The target is an archaeal PHP domain-containing protein.

Target sequence: MSMYMFDLHVHTYCSRHPIWGNDAVGSPREVVEEAARKGLDGLAITDHNTTRGGVAGLREAERNGVVVIPGVEISSKRGDILVLGVMEKVDFNPGRMDVGEIVDFARDVGGVVVVPHPYRRRRPPTFVREVRVDALEGFNARTSRRLNEKAKRLAEREGIPVVAGSDAHTLGEIGNGVTGVAADERTLDDVLEAIRKGKVAIQRENPFKLTERIAYYGVKVRDLLLHGRRYMCTEEG

Starting minibinder: MSLFGFDPSEYSPEELPEYMLDYALDAIEEFVDKNPGNPEKVARLLALAIKVVLEAIENGGKASDESIKEYKELMKD

A model of the two together, with the target as the first chain:
């Protein structure tokens, strides 16, 4: 059993954010290549409301020597939910599903349920007492320190394992949040099972700096004014 | 004063700009839920939120009254 280093929360240009549209800049190939260059054992590709980026990223896993977990960040009525390990191409309508429906979907496909940045949406994450989730994101690199600390305290109170993710929308952010996953082998199945069993520990917390966040959103202002909301990833389906 | 739906007195002046950005992004998301299909107004709200955060960075956690008022008026529409 070894500890493998994963960034469990990464976006590609396939992301379908209900506010920003296509809000990440890296292709699935570029994202997988960057994870390899950063020395990670793998990553989860968790585009907003689609698994298409993660499924495309699977094609890049072997040649880069990393594990790719295809997943999705689903916009629910009560906040975002990550589902890790969705092997088929699926699109989701933002805000249509409740948390219980997302958890049921994840169980049906053998996926792992992670609650990202639980205190970001000004909606308290009370649903963690209503449904069983597999982990909470105790560190999100795009979330301020106090909100991350609230997430860790919630996880401790509820007995829910903590993970970390970068929430990367640019290549440079990949690896800003790293989870150690204690698995028997460095394979997709063993890694997912280890996460499901809570064999995880936060290994790196490198916040995306405020000035870089401001610059990123400045570009979003320009993009929205020039192009409106756009959704990419049309070549891959 | 609760600009983005949080109590600024809970934070030091050095901390405020980061939390102002987090809470502003959350407020804009709530606005979009109620007013879908208006990307120009979303861009203007985001631009004003950035301006407020930048002023807070430069002025010890304080933004100008003018910028705050402009953001609030746009958010009401």
């Amino acid at each position: 059993m070894s500890m493998y280093m994963f960034d469990l929360h990464v976006h590609t240009y396939c992301s379908r954010h209900p506010i920003w549209g296509n809000d990440a800049v890296g292709s699935p190939r570029e994202v997988v290549e960057e994870a390899a260059r950063k020395g990670l054992d793998g990553l989860a590709i968790t585009d907003h409301n689609t698994t298409r980026g993660g499924v495309a990223g699977l094609r890049e896993a072997e040649r880069n020597g990393v594990v790719v977990i295809p997943g999705v960040e689903i916009s629910s009525k009560r906040g975002d939910i990550l589902v890790l390990g969705v092997m088929e191409k699926v699109d989701f309508n933002p805000g249509r599903m409740d948390v219980g429906e997302i958890v049921d979907f994840a169980r049906d496909v053998g996926g792992v349920v992670v609650v990202p940045h639980p205190y970001r949406r000004r909606r308290p994450p009370t649903f963690v007492r209503e449904v069983r989730v597999d982990a909470l994101e105790g560190f999100n690199a795009r979330t301020s320190r106090r909100l991350n600390e609230k997430a860790k305290r919630l996880a401790e109170r509820e007995g829910i394992p903590v993970v970390a993710g970068s929430d990367a929308h640019t290549l440079g952010e990949i690896g800003n949040g790293v989870t150690g996953v204690a698995a028997d082998e460095r394979t997709l199945d063993d890694v997912l099972e280890a996460i499901r069993k809570g064999k995880v520990a936060i290994q790196r917390e490198n916040p995306f700096k405020l000035t870089e966040r401001i610059a990123y959103y400045g570009v979003k202002v320009r993009d929205l004014l020039l192009h409106g909301r756009r959704y990419m990833c049309t070549e891959e389906g | 004063m609760s600009l983005f739906g949080f109590d600024p007195s809970e934070y030091s002046p050095e901390e405020l700009p980061e939390y102002m950005l987090d809470y502003a992004l959350d407020a804009i998301e709530e606005f979009v839920d109620k007013n879908p299909g208006n990307p120009e107004k979303v861009a203007r709200l985001l631009a004003l939120a950035i301006k407020v955060v930048l002023e807070a960075i430069e002025n010890g956690g304080k933004a100008s009254d003018e910028s705050i008022k402009e953001y609030k008026e746009l958010m009401k529409d």

All structures and binding effects here are computed estimates, untested by experiment.

If the binder's leucine 21 is swapped to histidine and glutamate 40 to threonine, it is predicted to bind far worse. Leu21 packs against the target's Leu210 and Arg213, while Glu40 only grazes its Leu225. The variant cannot be placed reliably, perhaps because polar histidine is a poor partner for Leu210.

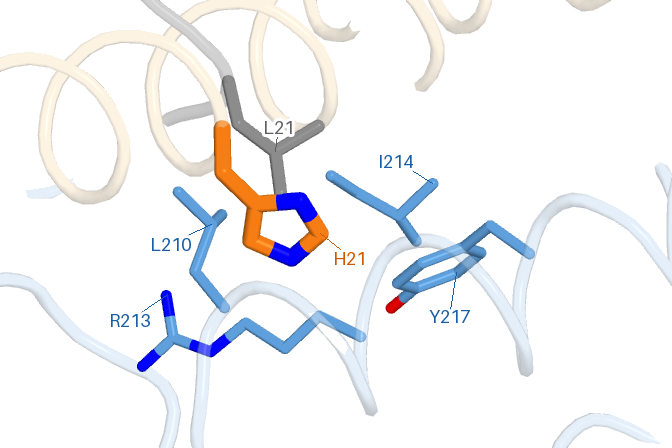
Leucine 21 to histidine near the target's Leu210 and Arg213, with the old side chain gray, the new one orange and target residues blue. Dashes in these pictures mark polar contacts in a single prediction; the text counts only contacts that most of the models share.

Following swaps of alanine 43 to phenylalanine and leucine 46 to valine, the binder is expected to bind much less tightly than the incumbent, still the starting design. Ala43 sits against the target's Leu224 and Leu225, and Leu46 against its Trp20, Tyr217 and Val221. No dependable pose emerges. The ring may crowd one site, or valine may underfill the other.

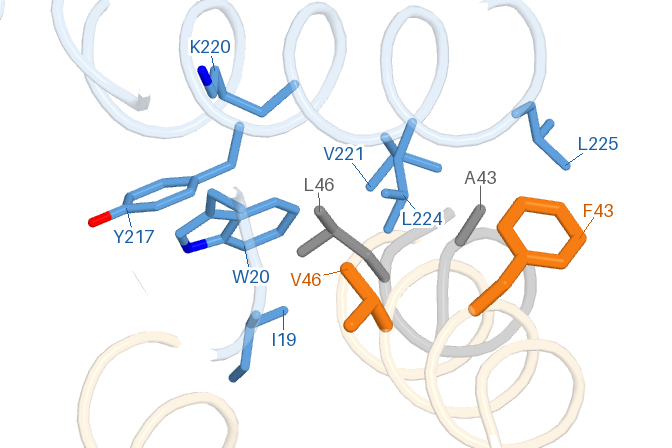
Alanine 43 to phenylalanine and leucine 46 to valine, with the target's Trp20, Tyr217, Val221, Leu224 and Leu225.

Assessed with leucine 46 to asparagine and isoleucine 57 to tyrosine, the binder falls far below the incumbent in prediction. Asn46 keeps the target's Trp20 and Val221 but loses Tyr217, while Tyr57 keeps the target's Leu210 and adds Thr211. Placing an amide among hydrophobic side chains is a plausible cost.

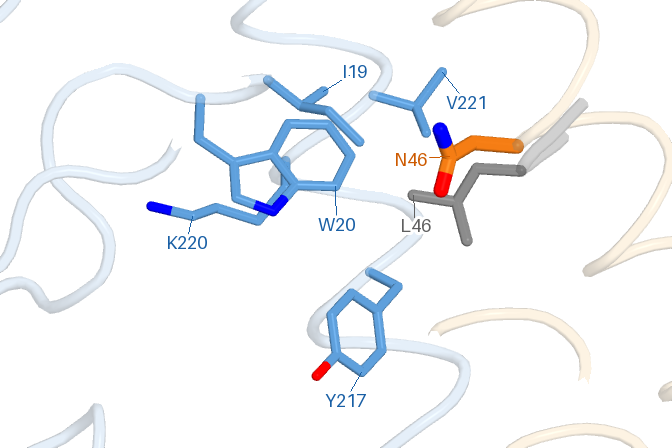
Leucine 46 to asparagine beside the target's Trp20, Tyr217 and Val221.

If aspartate 26 goes to glutamate and glutamate 30 to proline, modelled binding is far worse. In the binder's first helix, Asp26 lies against the target's Arg120, Arg121 and Arg122, and Glu30 forms a salt bridge with Arg122. The variant's position is uncertain. Proline removes a charge and tends to break helices, which could mask any effect of Glu26.

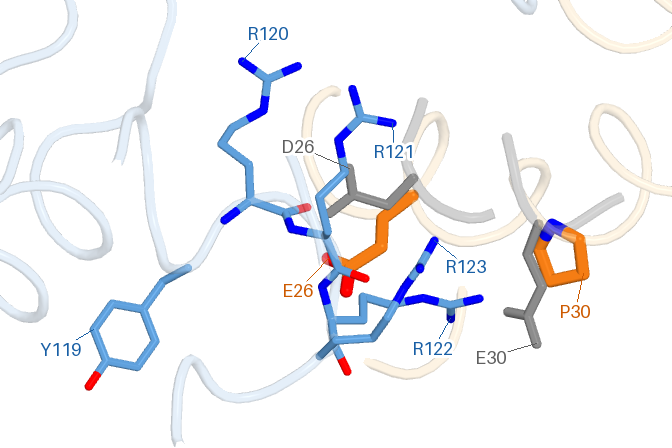
Aspartate 26 to glutamate and glutamate 30 to proline, laid onto the earlier pose near the target's Arg120 to Arg123.

Following phenylalanine 4 to tyrosine and valine 32 to isoleucine, the binder is predicted to bind about as tightly as the incumbent. Tyr4 keeps a backbone hydrogen bond to the target's Arg122, and Ile32 extends from the target's Ile19 to Pro18. The binder's Glu29 trades its Ile19 and Arg121 contacts for a hydrogen bond to the target's His17. Gains and losses may cancel, and the incumbent stays.

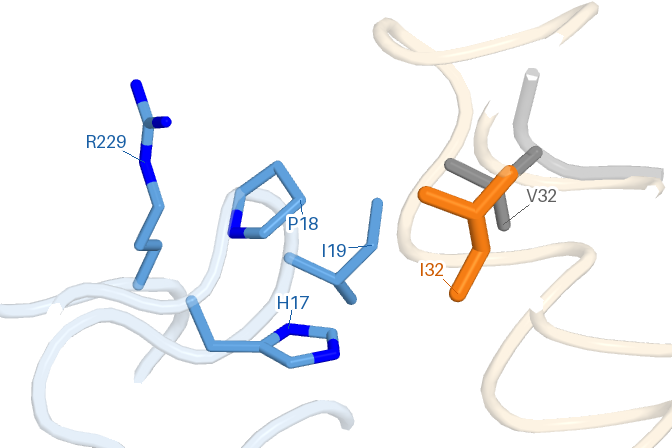
Valine 32 to isoleucine beside the target's His17, Pro18 and Ile19.

Assessed with phenylalanine 4 to tryptophan and valine 42 to leucine, the binder is predicted to trail the incumbent badly. Phe4 bonds to the target's Arg122 through its backbone, and Val42 brushes the target's Ile19, Trp20, Leu224 and Arg229. The variant has no trustworthy placement. Either larger side chain might be hard to fit, but these light contacts do not explain the drop.

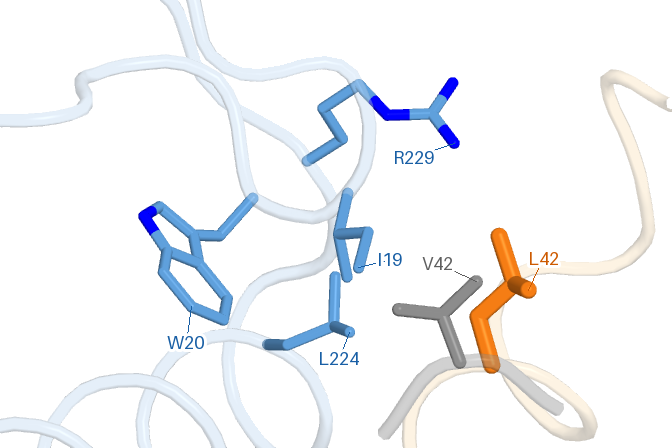
Valine 42 to leucine among the target's Ile19, Trp20, Leu224 and Arg229.

If phenylalanine 4 becomes methionine and proline 39 becomes arginine, the binder is expected to bind better. Met4 gives up the backbone bond to the target's Arg122. In the second helix, Pro39 rests on the target's Gly228, whereas Arg39 packs against its Ile19 and Leu224 and hydrogen-bonds to the Ile19 backbone. Arginine's long stem and polar tip probably suit this mix of greasy side chains and open backbone, though the swaps are not tested separately. This variant becomes the incumbent.

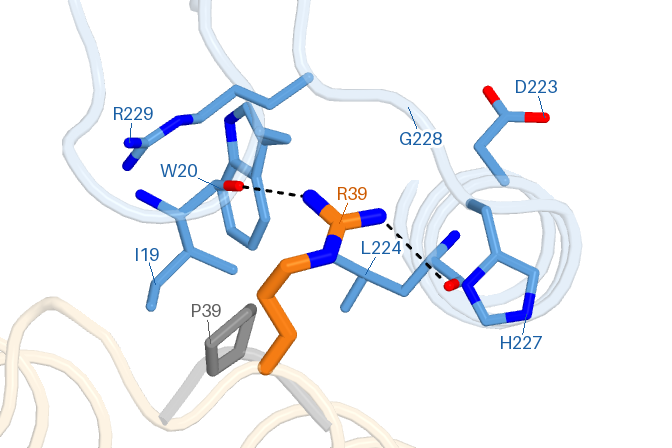
Proline 39 to arginine near the target's Ile19, Leu224 and Gly228.

Following glutamate 18 to arginine and leucine 54 to threonine, computed binding is much weaker. Glu18 packs on the target's Ser144 and Leu210 and bonds to its Arg145 backbone, while Leu54 covers its Ile214. The variant finds no reliable pose. Arg18 may be repelled by the target's arginines, and threonine offers less hydrophobic surface.

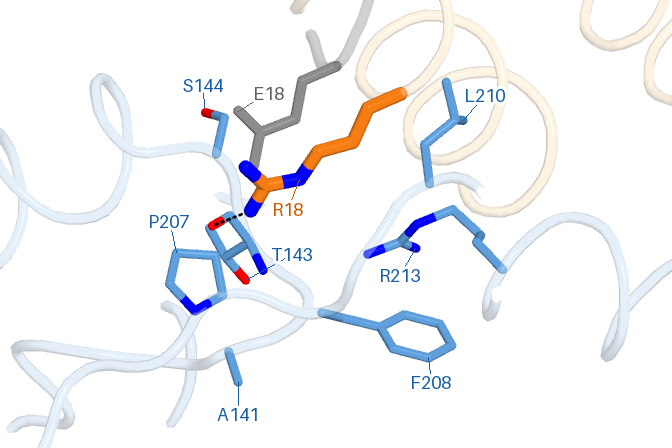
Glutamate 18 to arginine near the target's Ser144, Leu210 and Arg213.

Assessed with phenylalanine 6 to leucine and valine 32 to alanine, the binder is predicted to outperform the incumbent. Neither loop residue at position 6 touches the target steadily. In the incumbent, Val32 meets the target's His17, Pro18 and Ile19, but Ala32 meets only Ile19. The binder's Glu29 leaves His17 to pack on the target's Ile19 and Trp20 and hydrogen-bond to Trp20. The smaller alanine may let it settle there, although Leu6 could also contribute. Both swaps are carried forward.

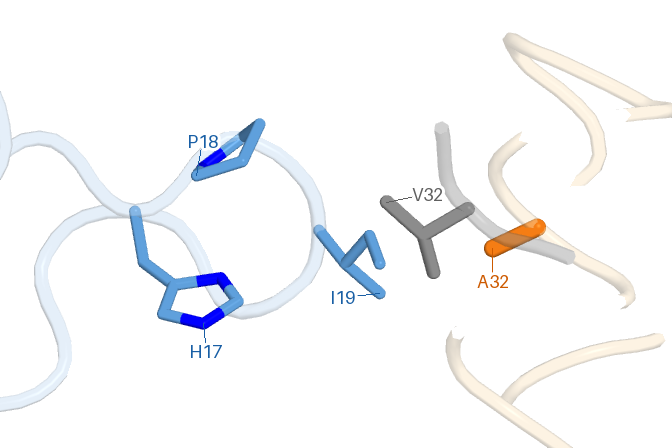
Valine 32 to alanine beside the target's His17, Pro18 and Ile19.

If glutamate 18 is changed to aspartate and leucine 46 to phenylalanine, predicted binding is far worse. Asp18 keeps the target's Ser144 and Leu210 and adds a salt bridge to Arg213. Phe46 gains the target's Ile19 but loses Tyr217 and Lys220, and the binder's Glu29 comes off Trp20. With the valine and asparagine variants, this suggests that leucine's shape matters at position 46.

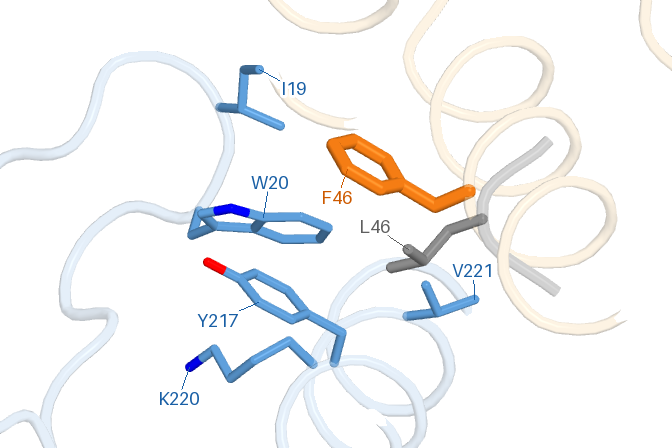
Leucine 46 to phenylalanine among the target's Ile19, Trp20, Tyr217, Lys220 and Val221.

Following glutamate 29 to threonine and isoleucine 50 to valine, the binder is expected to hold far less tightly. Glu29 packs on the target's Ile19, hydrogen-bonds to its Trp20 and pairs with its Arg121, whereas Thr29 only skims the loop from His17 to Ile19. Val50 loses Ile50's packing on the target's Tyr217. Both replacements seem too short to reach the old partners.

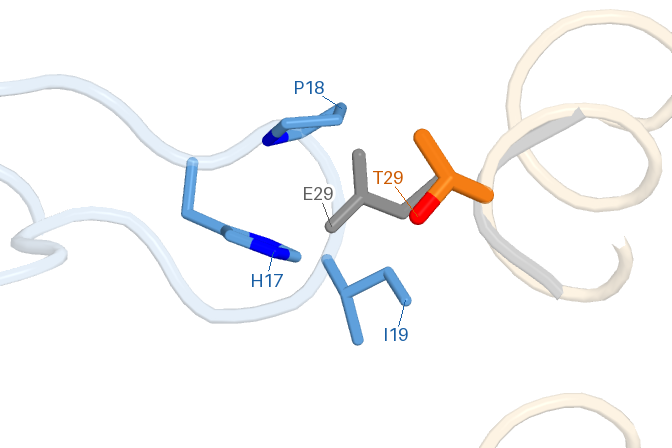
Glutamate 29 to threonine by the target's His17, Pro18 and Ile19, with the old binder laid onto the new pose.

Assessed with glutamate 18 to tyrosine and leucine 25 to methionine, the binder models far below the incumbent. Tyr18 still meets the target's Ser144 and Leu210, and Met25 still meets its Trp20 and Tyr217. However, the binder's Asp22 loses its hydrogen bonds to Ser144, and its Leu21 leaves Leu210. The damage may therefore come through displaced neighbours.

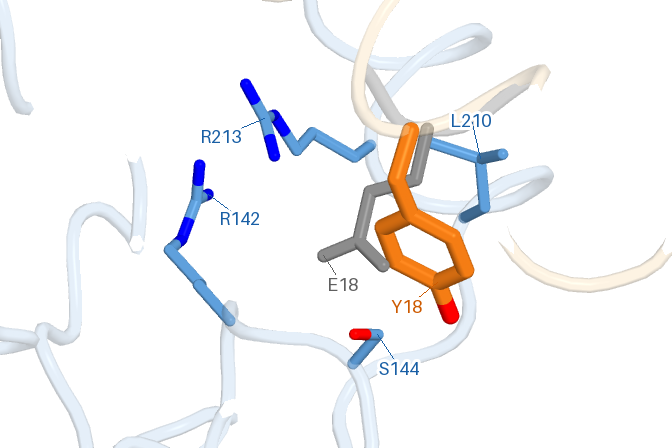
Glutamate 18 to tyrosine near the target's Ser144, Leu210 and Arg213, with the old binder laid onto the new pose.

If aspartate 22 becomes glutamine and alanine 27 becomes tryptophan, the binder is predicted to bind far worse. Asp22 hydrogen-bonds to the target's Ser144 and forms a salt bridge with its Arg213, while Ala27 just brushes its Arg122. The variant's pose is unresolved. Losing the negative charge or adding a bulky ring could each be responsible.

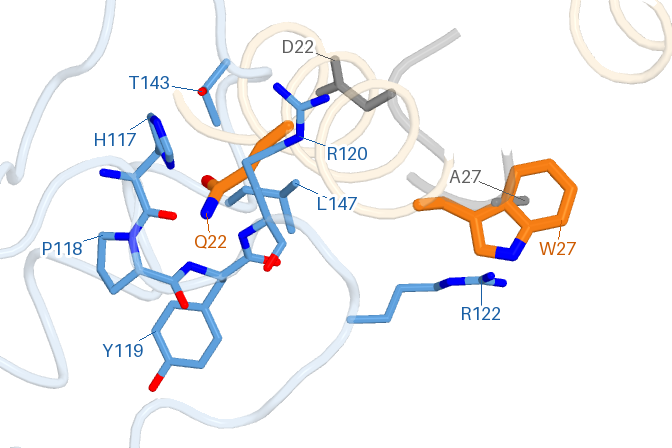
Aspartate 22 to glutamine and alanine 27 to tryptophan, laid onto the earlier pose near the target's Arg120, Arg122 and Leu147.

Following glutamate 15 to methionine and tyrosine 19 to phenylalanine, modelled binding is much weaker. Glu15 pairs with the target's Arg146, while Tyr19 packs on its Ser144 and Arg146 and bonds to the Arg146 backbone. No convincing pose remains, plausibly because the swaps remove both the carboxylate and the hydroxyl that hold this arginine.

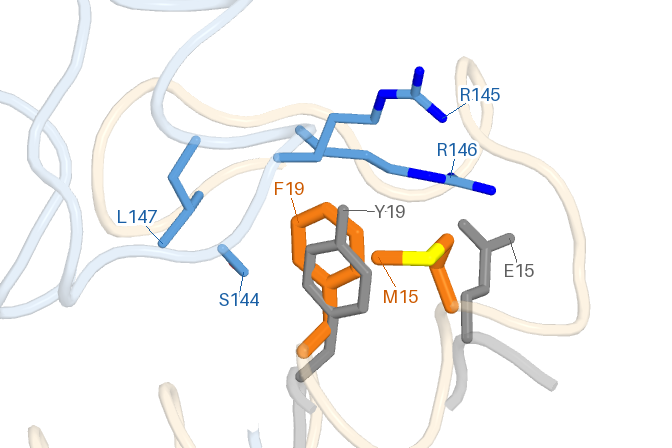
Glutamate 15 to methionine and tyrosine 19 to phenylalanine, laid onto the earlier pose beside the target's Ser144 to Leu147.

Assessed with glutamate 15 to leucine and valine 42 to alanine, the binder is expected to underperform the incumbent by a wide margin. Leu15 cannot keep the salt bridge to the target's Arg146, and Ala42 loses Val42's packing on the target's Trp20. The binder's Glu10 also loses its backbone bond to Arg146. Both sites probably loosen.

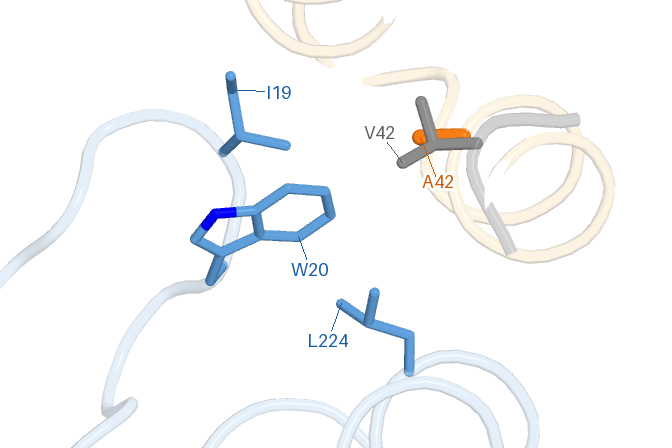
Valine 42 to alanine near the target's Ile19, Trp20 and Leu224.

If glutamate 10 goes to glutamine and isoleucine 50 to phenylalanine, computed binding is far worse. Gln10 lacks Glu10's backbone bond to the target's Arg146. Phe50 keeps the target's Tyr217 and adds Val221, but the binder's Asp26 and Glu29 lose hydrogen bonds to the target's Arg121 and Trp20, respectively. The ring may shift the binder out of its seat.

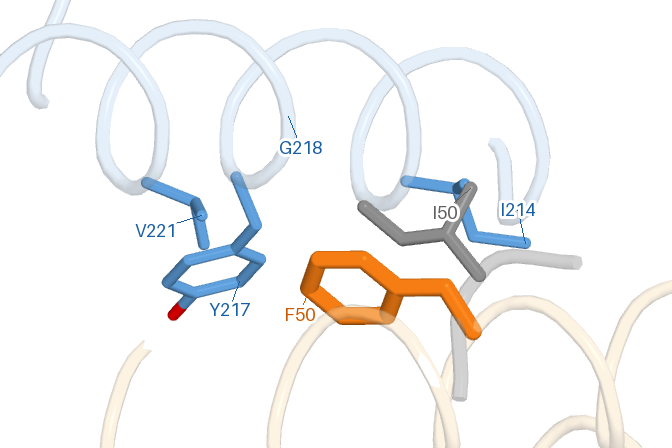
Isoleucine 50 to phenylalanine beside the target's Ile214, Tyr217 and Val221.

Following glutamate 15 to leucine and tyrosine 19 to aspartate, the binder is predicted to bind much less tightly. Leu15 again forfeits the salt bridge to the target's Arg146. Asp19 hydrogen-bonds to the target's Ser144 but not to the Arg146 backbone, and the binder's Glu10 and Tyr11 both leave Arg146. An acid at 19 apparently cannot stand in for the original pair.

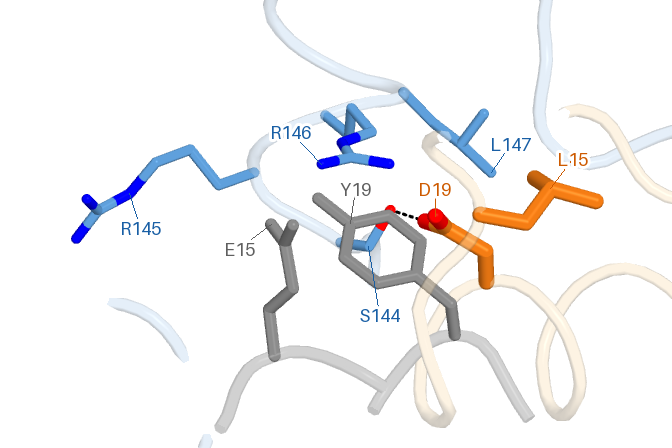
Glutamate 15 to leucine and tyrosine 19 to aspartate beside the target's Ser144 to Leu147.

Assessed with aspartate 22 to glutamate and phenylalanine 31 to tyrosine, the binder beats the incumbent in prediction. Glu22 keeps the hydrogen bonds to the target's Ser144, packs on Ser144 and Leu147, and moves its salt bridge from Arg213 to Arg122. Position 31 has no steady target contact before or after. The binder's Asp26 gains a salt bridge to Arg122, and its Glu30 pairs with the target's Arg121 and Arg123. Extra length with the charge retained probably helps at 22, though Tyr31 may share the credit. Both swaps are kept.

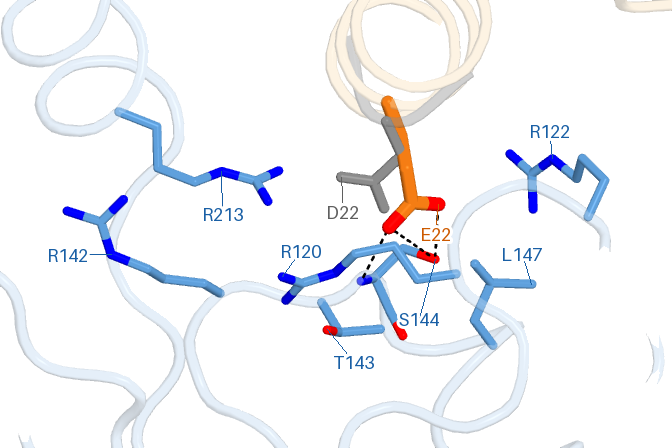
Aspartate 22 to glutamate among the target's Arg122, Ser144, Leu147 and Arg213.

This variant is the best overall, with a confidently modelled interface and far better predicted binding than the start. It carries Met4, Leu6, Glu22, Tyr31, Ala32 and Arg39.

Final sequence: MSLMGLDPSEYSPEELPEYMLEYALDAIEEYADKNPGNREKVARLLALAIKVVLEAIENGGKASDESIKEYKELMKD

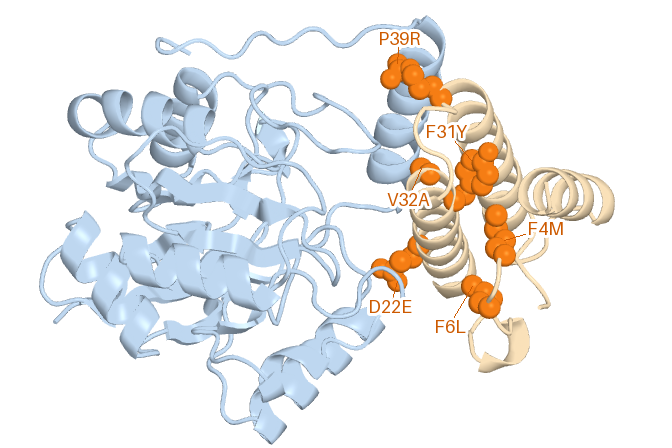
The final complex, with the target pale blue, the binder pale orange and side chains that differ from the start as orange spheres.

The predictions favor an acidic first helix facing the target's arginines. The binder's Glu15 pairs with Arg145 and Arg146, Glu18 with Arg213, and Glu22, Asp26, Glu29, Glu30 and Asp33 with the loop from Arg121 to Arg123. Glutamate's reach appears useful at 22 and 29, as does tyrosine's hydroxyl at 19.

They also favor medium-sized aliphatic side chains on the target's hydrophobic surface: the binder's Leu25, Val42, Leu46 and Ile50 around Trp20 and Tyr217, and its Leu54 and Ile57 on Ile214 and Leu210. Binder positions 32 and 43 do well with alanine, and 39 with arginine, which ends up bonded to the backbone of the target's Asp223 and Leu224.

Since every swap comes paired with another, the cautions are inferences: avoid neutralizing or reversing the interface acids, putting proline in mid-helix, or making the second helix's hydrophobic contacts polar, shorter or aromatic.